# Minibinder variants against a DsbD N-terminal domain protein

The target is the thiol:disulfide interchange protein DsbD N-terminal domain-containing protein from Candidatus Aminicenantes bacterium.

Target sequence: MKRCIFLFLFIFSISLSPFAEEDDVLRIEGSVSPKSLSRGQEGKIILKLTVQEGLTVNPQPSFSIEFSPCEAIIFSKEAFTDADLDIEILEEMGEEYLNLKDPVEIPFTVSPDAEKGKHLLEGKIKYFVCSKEEGWCLKSSSKFSVSVSISE

Starting binder: GLPLRAFPIVDGEDIILRVVPEADADAYWRRLSGAARRRIRRSERRVAEILSPEQRRRMYALAREFYERHAGQADEPGVFEVRFEAPFFAN

Predicted complex (target, then binder):
């Protein structure tokens, strides 16, 4: 007595990739104060920095903010460190990290030769991000842009 | 994805992985000094001595994930790098 062989194809796809909740390690929201500036006037770039949950941005080996050249905008430095910006260093379990709760402010002066209108100022933050809990660090960078309005 | 090769460097209790596309790996290796090549070979042996096969697979898999997520955001052309610290290996 022979029974037909029951071919049961069990298609079990377990290849679900881990769901990543956020794509960006460091989120940057930029603005300018005051909203409208005159030639020769001082202003500041205001950056709200949000680190992905569970991660820290560390002062070591380095942290820096750079701006692409813009004829309308004069900065005192080509790159600004955490120390240049008076960013507080916190410590947890023997490891230092930056306090980014408050926005970062970068001073600039509008060139006396600047053209009126909106100018797109591009920048980049170079940083080291670490997971203390998972035990890794990687070097990364994040780009941003802000609009600077020059009225006079 | 993209085939990758990793070159380990043991730094005290930490392991640094330098990750490059497989297509670039031979050129990367040739640019290294003799001293750098010897350090990588010693590090390969050291990693095999101190990490289990499972720990090595876990470390390598995570470095691949980071490369795929972050390598395009590197501030300079060249080698993508991840540092694994002692707490990583304690788990």
């Amino acid at each position: 007595m022979k029974r037909c062989i029951f071919l049961f194809l069990f298609i079990f796809s377990i290849s679900l990739s881990p769901f990543a909740e956020e794509d960006d390690v460091l989120r940057i929201e930029g603005s300018v104060s005051p909203k409208s500036l005159s030639r020769g006037q001082e202003g500041k770039i205001i950056l709200k920095l949000t680190v992905q949950e569970g991660l820290t941005v560390n002062p070591q080996p380095s942290f820096s903010i750079e701006f692409s050249p813009c004829e309308a905008i004069i900065f005192s430095k080509e790159a600004f460190t955490d120390a240049d910006l008076d960013i507080e260093i916190l410590e947890e379990m023997g490891e230092e990290y930056l306090n980014l709760k408050d926005p970062v402010e970068i001073p600039f002066t509008v060139s006396p030769d600047a053209e009126k209108g909106k100018h797109l100022l591009e920048g980049k933050i170079k940083y080291f991000v670490c997971s203390k809990e998972e035990g890794w660090c990687l070097k990364s960078s994040s780009k941003f842009s802000v609009s600077v309005s020059i009225s006079e | 994805g993209l085939p990758l090769r990793a070159f380990p460097i043991v730094d005290g209790e930490d392991i640094i992985l330098r990750v490059v596309p497989e297509a670039d790996a031979d050129a990367y290796w040739r640019r290294l000094s003799g001293a750098a090549r010897r350090r990588i070979r010693r590090s390969e042996r050291r990693v095999a001595e101190i990490l289990s096969p499972e720990q090595r697979r876990r470390m390598y898999a995570l470095a691949r994930e980071f490369y795929e997520r972050h390598a395009g955001q590197a501030d300079e052309p060249g080698v993508f790098e991840v540092r694994f610290e002692a707490p990583f290996f304690a788990n």

All structures and outcomes here are computed predictions, untested by experiment.

## Trial 1: Phe66Gly, Val82Phe, Pro87Glu

The binder takes glycine in place of Phe66, phenylalanine in place of Val82 and glutamate in place of Pro87. Phe66, in helix 3, rests against target Trp136 and Leu138, while Val82 and Pro87 graze target Cys137 and Gly135, respectively. The variant ranks worse and has no reliable pose. Glycine may remove packing and loosen the helix, but the mutations cannot be judged separately.

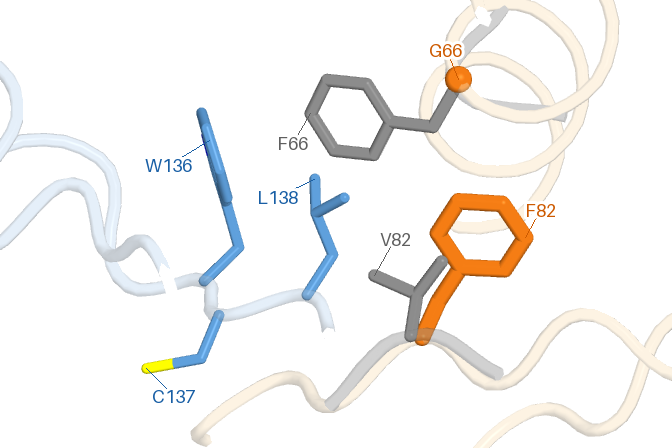
Val82Phe and Phe66Gly overlaid on the earlier pose, with old side chains gray, new ones orange, and target Trp136, Cys137 and Leu138 blue. The close-ups each come from a single predicted structure, whose polar contacts are dashed; the description keeps to bonds found in a majority of the models.

## Trial 2: Asp75Glu

Glutamate in place of Asp75 lengthens a binder loop residue that forms a salt bridge with target Lys139. Predicted affinity is about the same, so aspartate stays. In a shifted pose, Glu75 keeps the bridge and lies against target Lys126, and binder Gln73 gains a hydrogen bond to target Ser140. The flexible lysine probably accommodates either acid.

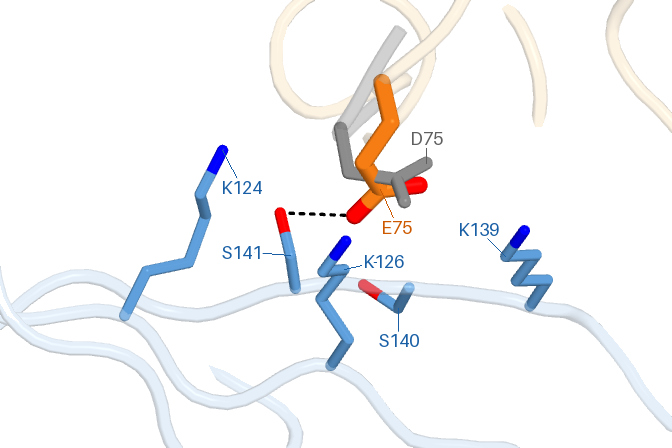
Asp75Glu near target Lys126, Lys139 and Ser140.

## Trial 3: Asp75Thr, Glu76Arg, Pro87Arg

This trial puts threonine in place of Asp75 and arginine in place of both Glu76 and Pro87. Asp75 pairs with target Lys139, Glu76 has no lasting contact, and Pro87 brushes target Gly135. The combination underperforms in silico and cannot be placed with confidence. A more positive loop may suit the nearby target lysines poorly.

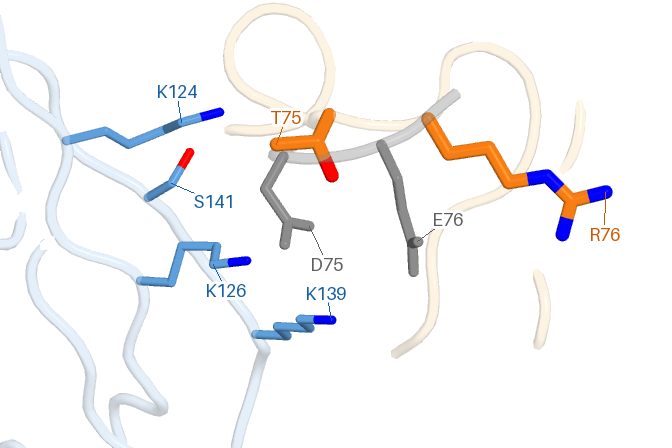
Glu76Arg and Asp75Thr on the earlier pose, with target Lys124, Lys126 and Lys139.

## Trial 4: Phe84His, Phe88Asn

Histidine goes in place of Phe84, on binder strand 3, and asparagine in place of Phe88, in helix 4. Phe84 lightly touches target Gly135 and Trp136, and Phe88 covers that glycine. The pair is expected to hurt, and no dependable pose emerges. Glycine leaves backbone exposed, which large rings may cover better than polar side chains.

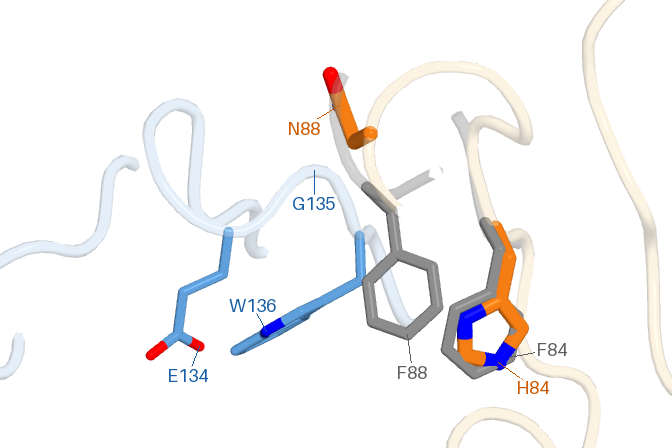
Phe88Asn and Phe84His on the earlier pose, with target Glu134, Gly135 and Trp136.

## Trial 5: Phe84Asn

Asparagine in place of Phe84 changes only the ring that skims target Gly135 and Trp136. Predicted affinity is lower, and the pose is uncertain. Such light contact hardly explains the loss, so the ring may also support the binder's own fold. The starting binder remains the best design so far.

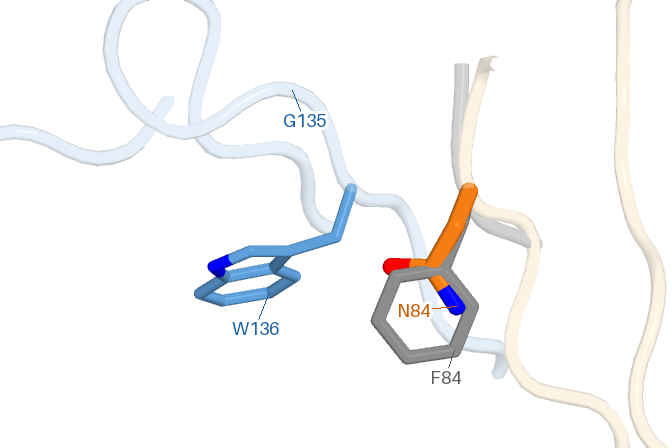
Phe84Asn on the earlier pose, beside target Gly135 and Trp136.

## Trial 6: Leu62Lys, His70Tyr, Val82Ile

The mutations are lysine in place of Leu62, tyrosine in place of His70 and isoleucine in place of Val82. In helix 3, Leu62 grazes target Trp136 and His70 meets target Leu138, while Val82, on strand 3, just reaches target Cys137. This variant ranks better, and all three carry forward.

Tyr70 spans target Val25 and Leu138, Ile82 also meets that leucine, and Lys62 has no stable partner. Fuller coverage of the hydrophobic patch is a plausible reason, though no mutation is isolated.

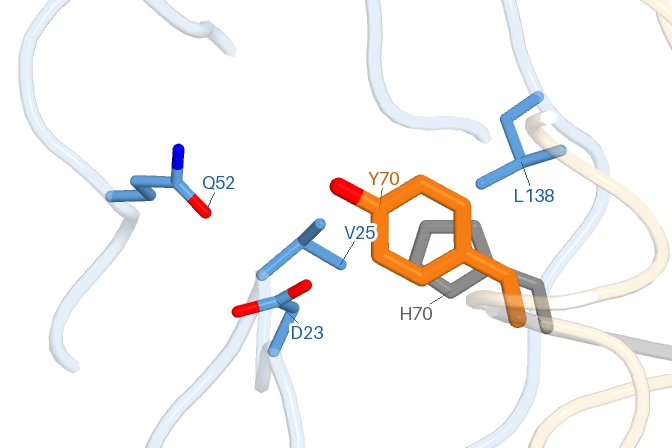
His70Tyr with target Val25, Gln52 and Leu138.

## Trial 7: Glu85Asn

Asparagine in place of Glu85 neutralizes a binder loop residue that sits near the like-charged target Glu95 and shares a backbone hydrogen bond with target Gly135. The result ranks far worse, without a trustworthy pose. The contacts do not explain this, since asparagine could make the same bond. Its different backbone preferences might reshape the loop.

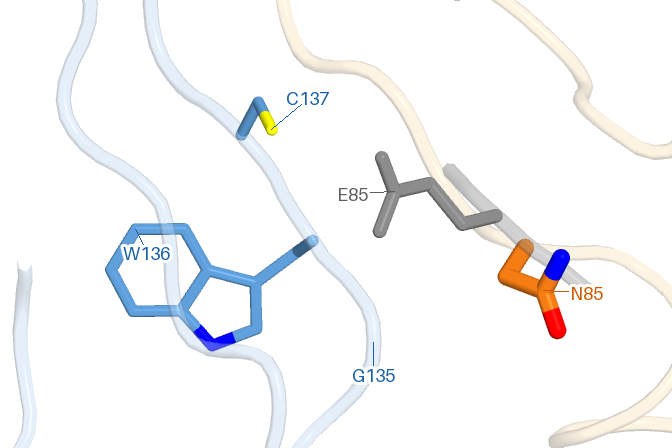
Glu85Asn beside target Gly135, Trp136 and Cys137.

## Trial 8: Tyr70Asn, Glu85Asn, Pro87His

Here asparagine stands in place of both Tyr70 and Glu85, with histidine in place of Pro87. Tyr70 covers target Val25 and Leu138, Glu85 bonds to target Gly135, and Pro87 skims target Glu134 and Gly135. Predicted affinity is much lower, and the placement is unreliable. Asn85 alone already brings a large drop, so the cost of the others is unknown.

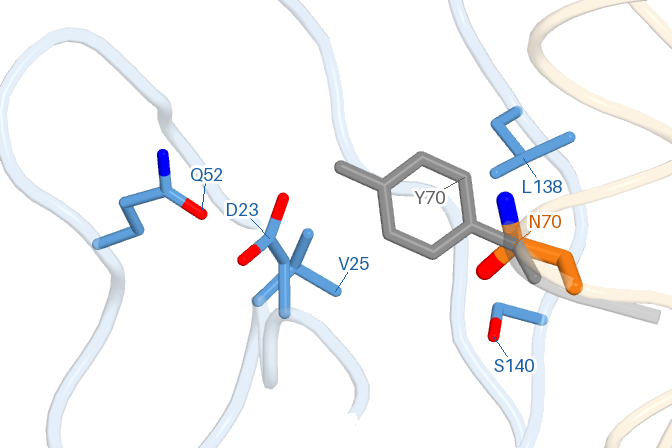
Tyr70Asn with target Val25, Gln52 and Leu138.

## Trial 9: Phe66Leu

Leucine in place of Phe66 shrinks the helix 3 side chain facing target Trp136 and Leu138. It outperforms the best design so far by a wide margin in silico and is kept.

Leu66 retains both contacts. Binder Lys62 now lies against target Trp136 and forms a salt bridge with target Glu134, and binder Tyr70 hydrogen-bonds to target Gln52, although binder Asp75 loses its packing and bridge with target Lys126. Leucine probably lets the helix settle more snugly while supplying hydrophobic bulk that glycine lacks.

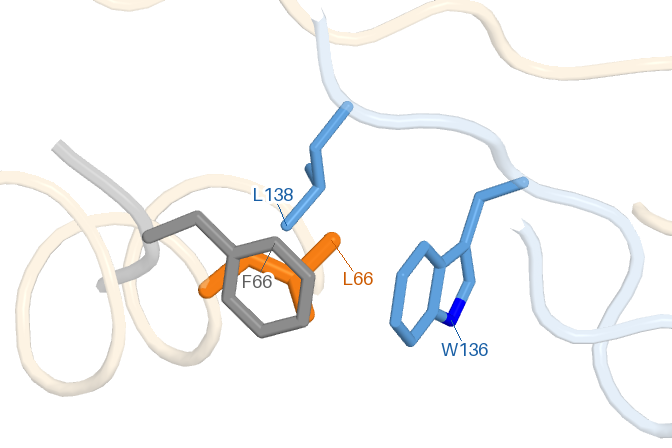
Phe66Leu against target Trp136 and Leu138.

## Trial 10: Gln73His, Phe80Leu

The binder receives histidine in place of Gln73 and leucine in place of Phe80. Gln73, in helix 3, touches target Val25 and bonds backbone to backbone with target Ser141, while Phe80, on strand 3, meets target Leu138. Together they are expected to help, and both carry forward. Those contacts persist, and His73 adds packing against target Asp24. Either that addition or a better fit of leucine could account for the gain.

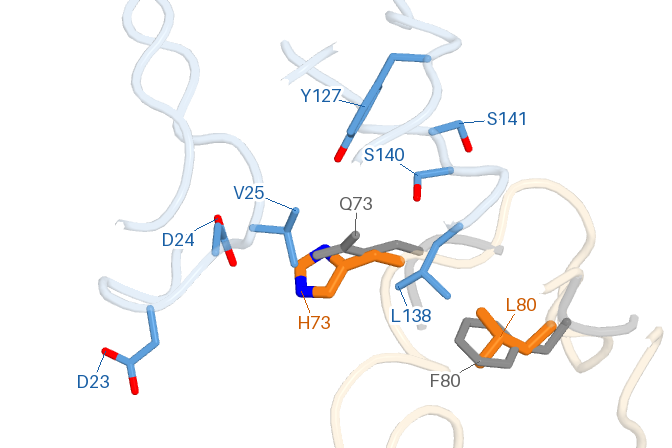
Gln73His and Phe80Leu with target Asp24, Val25, Leu138 and Ser141.

## Trial 11: Arg83Leu, Glu85Lys

Leucine in place of Arg83 and lysine in place of Glu85 alter binder residues whose backbones bond to target Cys137 and Gly135, respectively. The ranking hardly moves, and neither is kept. Both bonds survive, both new residues touch target Cys137, and Lys85 forms a salt bridge with target Glu95. That bridge may be too exposed to water to add much, or the mutations may offset each other.

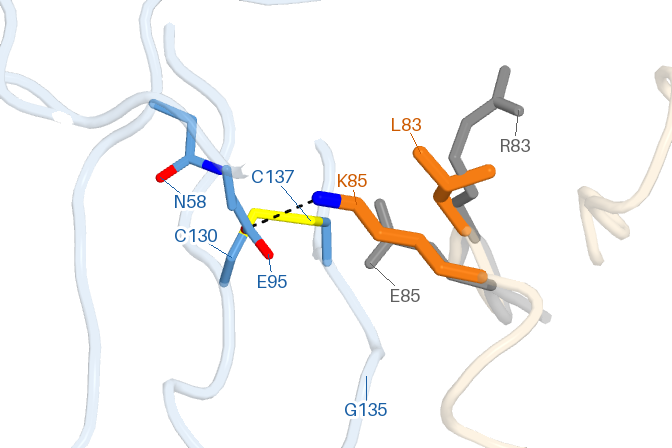
Glu85Lys and Arg83Leu with target Glu95, Gly135 and Cys137.

## Trial 12: Glu81Asn, Phe88Val

Asparagine goes in place of Glu81, on strand 3, and valine in place of Phe88. Glu81 lies against target Lys139 and bonds to its backbone, while Phe88 covers target Gly135. The pair ranks worse. Asn81 preserves the contacts and Val88 touches target Glu134 and Gly135, but the pose shifts and binder Lys62 leaves target Trp136. Losing either the ring or the charge beside the target lysine could be responsible.

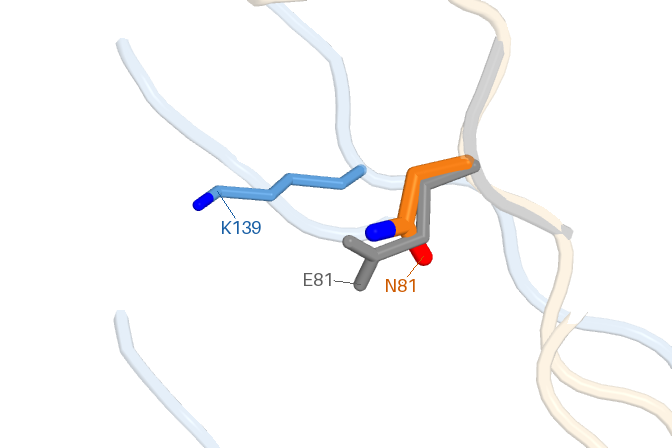
Glu81Asn beside target Lys139, with the old binder overlaid on the new pose.

## Trial 13: Arg83His

Histidine in place of Arg83 changes a strand 3 residue that holds target Cys137 through its backbone. Predicted affinity is essentially unchanged, so arginine stays. His83 keeps the bond and reaches target Phe128, and binder Asp75 regains a salt bridge with target Lys139. The backbone seems to matter more here than the side chain.

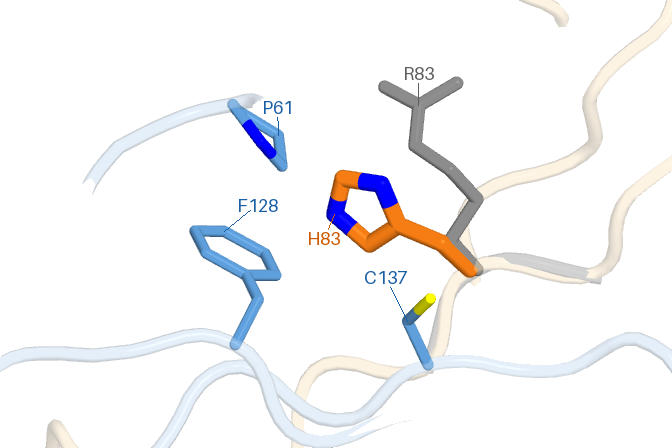
Arg83His with target Pro61, Phe128 and Cys137.

## Trial 14: Leu80Asp

With aspartate in place of Leu80, the binder side chain against target Leu138 becomes acidic. The mutation is expected to hurt. Asp80 still touches that leucine, but binder Tyr70 loses target Trp136. Binder Asp75 loses contact with target Ser140 and trades its backbone bond to target Lys139 for a salt bridge. Sheltering a charge from water here probably carries a cost that leucine and phenylalanine avoid.

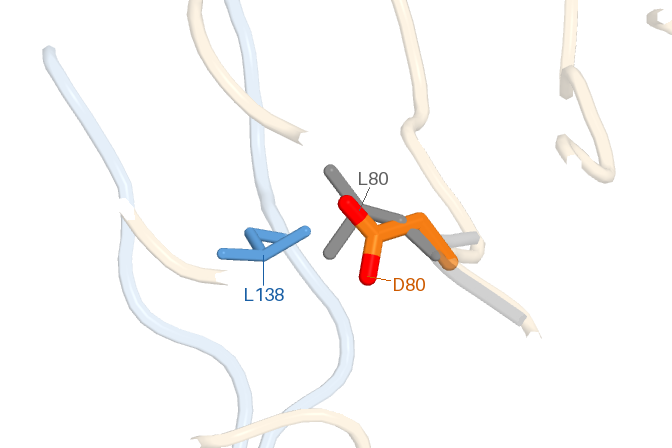
Leu80Asp beside target Leu138.

## Trial 15: Ile40Val, His73Gln

Valine in place of Ile40 accompanies glutamine in place of His73. Ile40, in helix 2, has no persistent target contact, whereas His73 meets target Asp24, Val25 and Ser141. The variant ranks about level and is not adopted. Gln73 keeps the backbone bond and hydrogen-bonds to target Asp24 and Ser142, while binder Tyr70 loses target Trp136. Either residue seems acceptable at position 73.

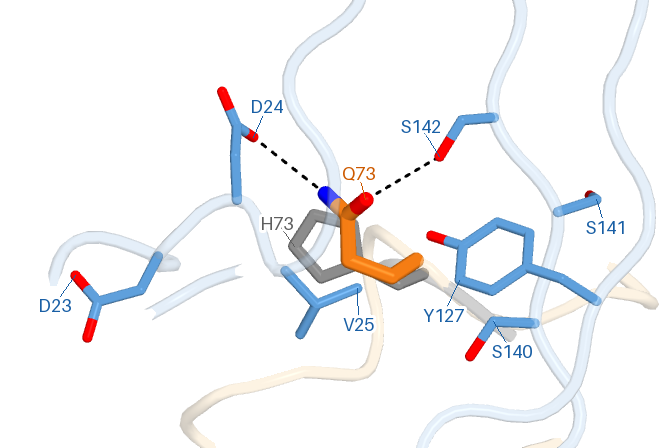
His73Gln with target Asp24, Val25, Ser141 and Ser142.

## Trial 16: Glu81Asn, Phe88Gln

Asparagine in place of Glu81 comes with glutamine in place of Phe88, changing the binder's partners for target Lys139 and Gly135. This pair underperforms in silico. Asn81 holds its contacts and Gln88 hydrogen-bonds to the backbone of target Glu134 and Gly135, yet binder Lys62 again loses target Trp136. The new bonds may not make up for the ring, though Asn81 could equally explain both this result and trial 12.

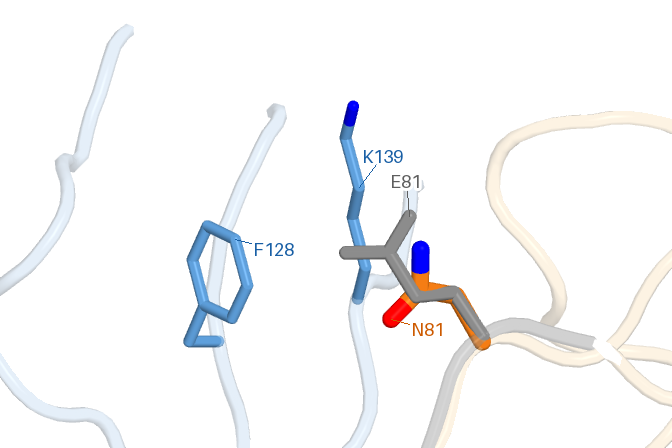
Glu81Asn with target Phe128 and Lys139.

## The final design and what the target wants

The best design overall comes from trial 10. It carries Lys62, Leu66, Tyr70, His73, Leu80 and Ile82, ranks far better than the start and has a confidently predicted interface.

Final binder: GLPLRAFPIVDGEDIILRVVPEADADAYWRRLSGAARRRIRRSERRVAEILSPEQRRRMYAKARELYERYAGHADEPGVLEIRFEAPFFAN

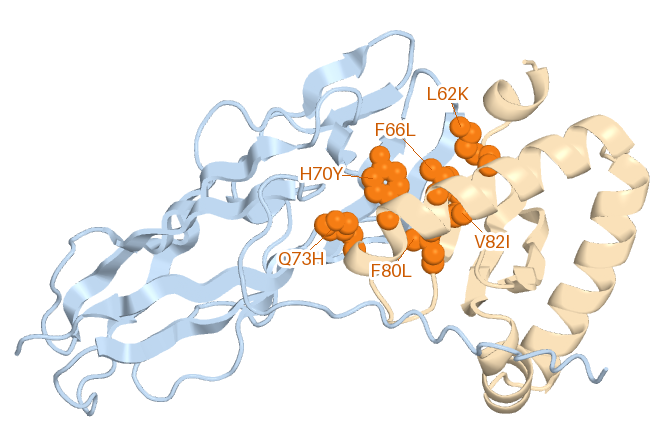
The final complex, with the target pale blue, the binder pale orange and side chains that differ from the start as orange spheres.

The predictions favor hydrophobic cover over target Val25, Trp136 and Leu138. The clearest gain comes from leucine rather than phenylalanine at binder position 66. Binder Tyr70, Leu80 and Ile82 complete the patch and Lys62 pairs with target Glu134, although each arrives alongside other mutations. Binder position 84 favors phenylalanine over asparagine.

Backbone hydrogen bonds align binder positions 73, 75, 81, 83 and 85 along the target stretch from Gly135 to Ser141. Some side chains there can vary: histidine or glutamine at 73, either acid at 75, and arginine or histidine at 83. Extra contacts at these positions do not reliably raise predicted affinity.

The predictions disfavor aspartate at binder position 80, asparagine at 84 and especially asparagine at 85. On the weaker evidence of combined mutations, they also favor keeping Glu81 and Phe88, leaving the loop at 75 and 76 acidic, and avoiding glycine at 66.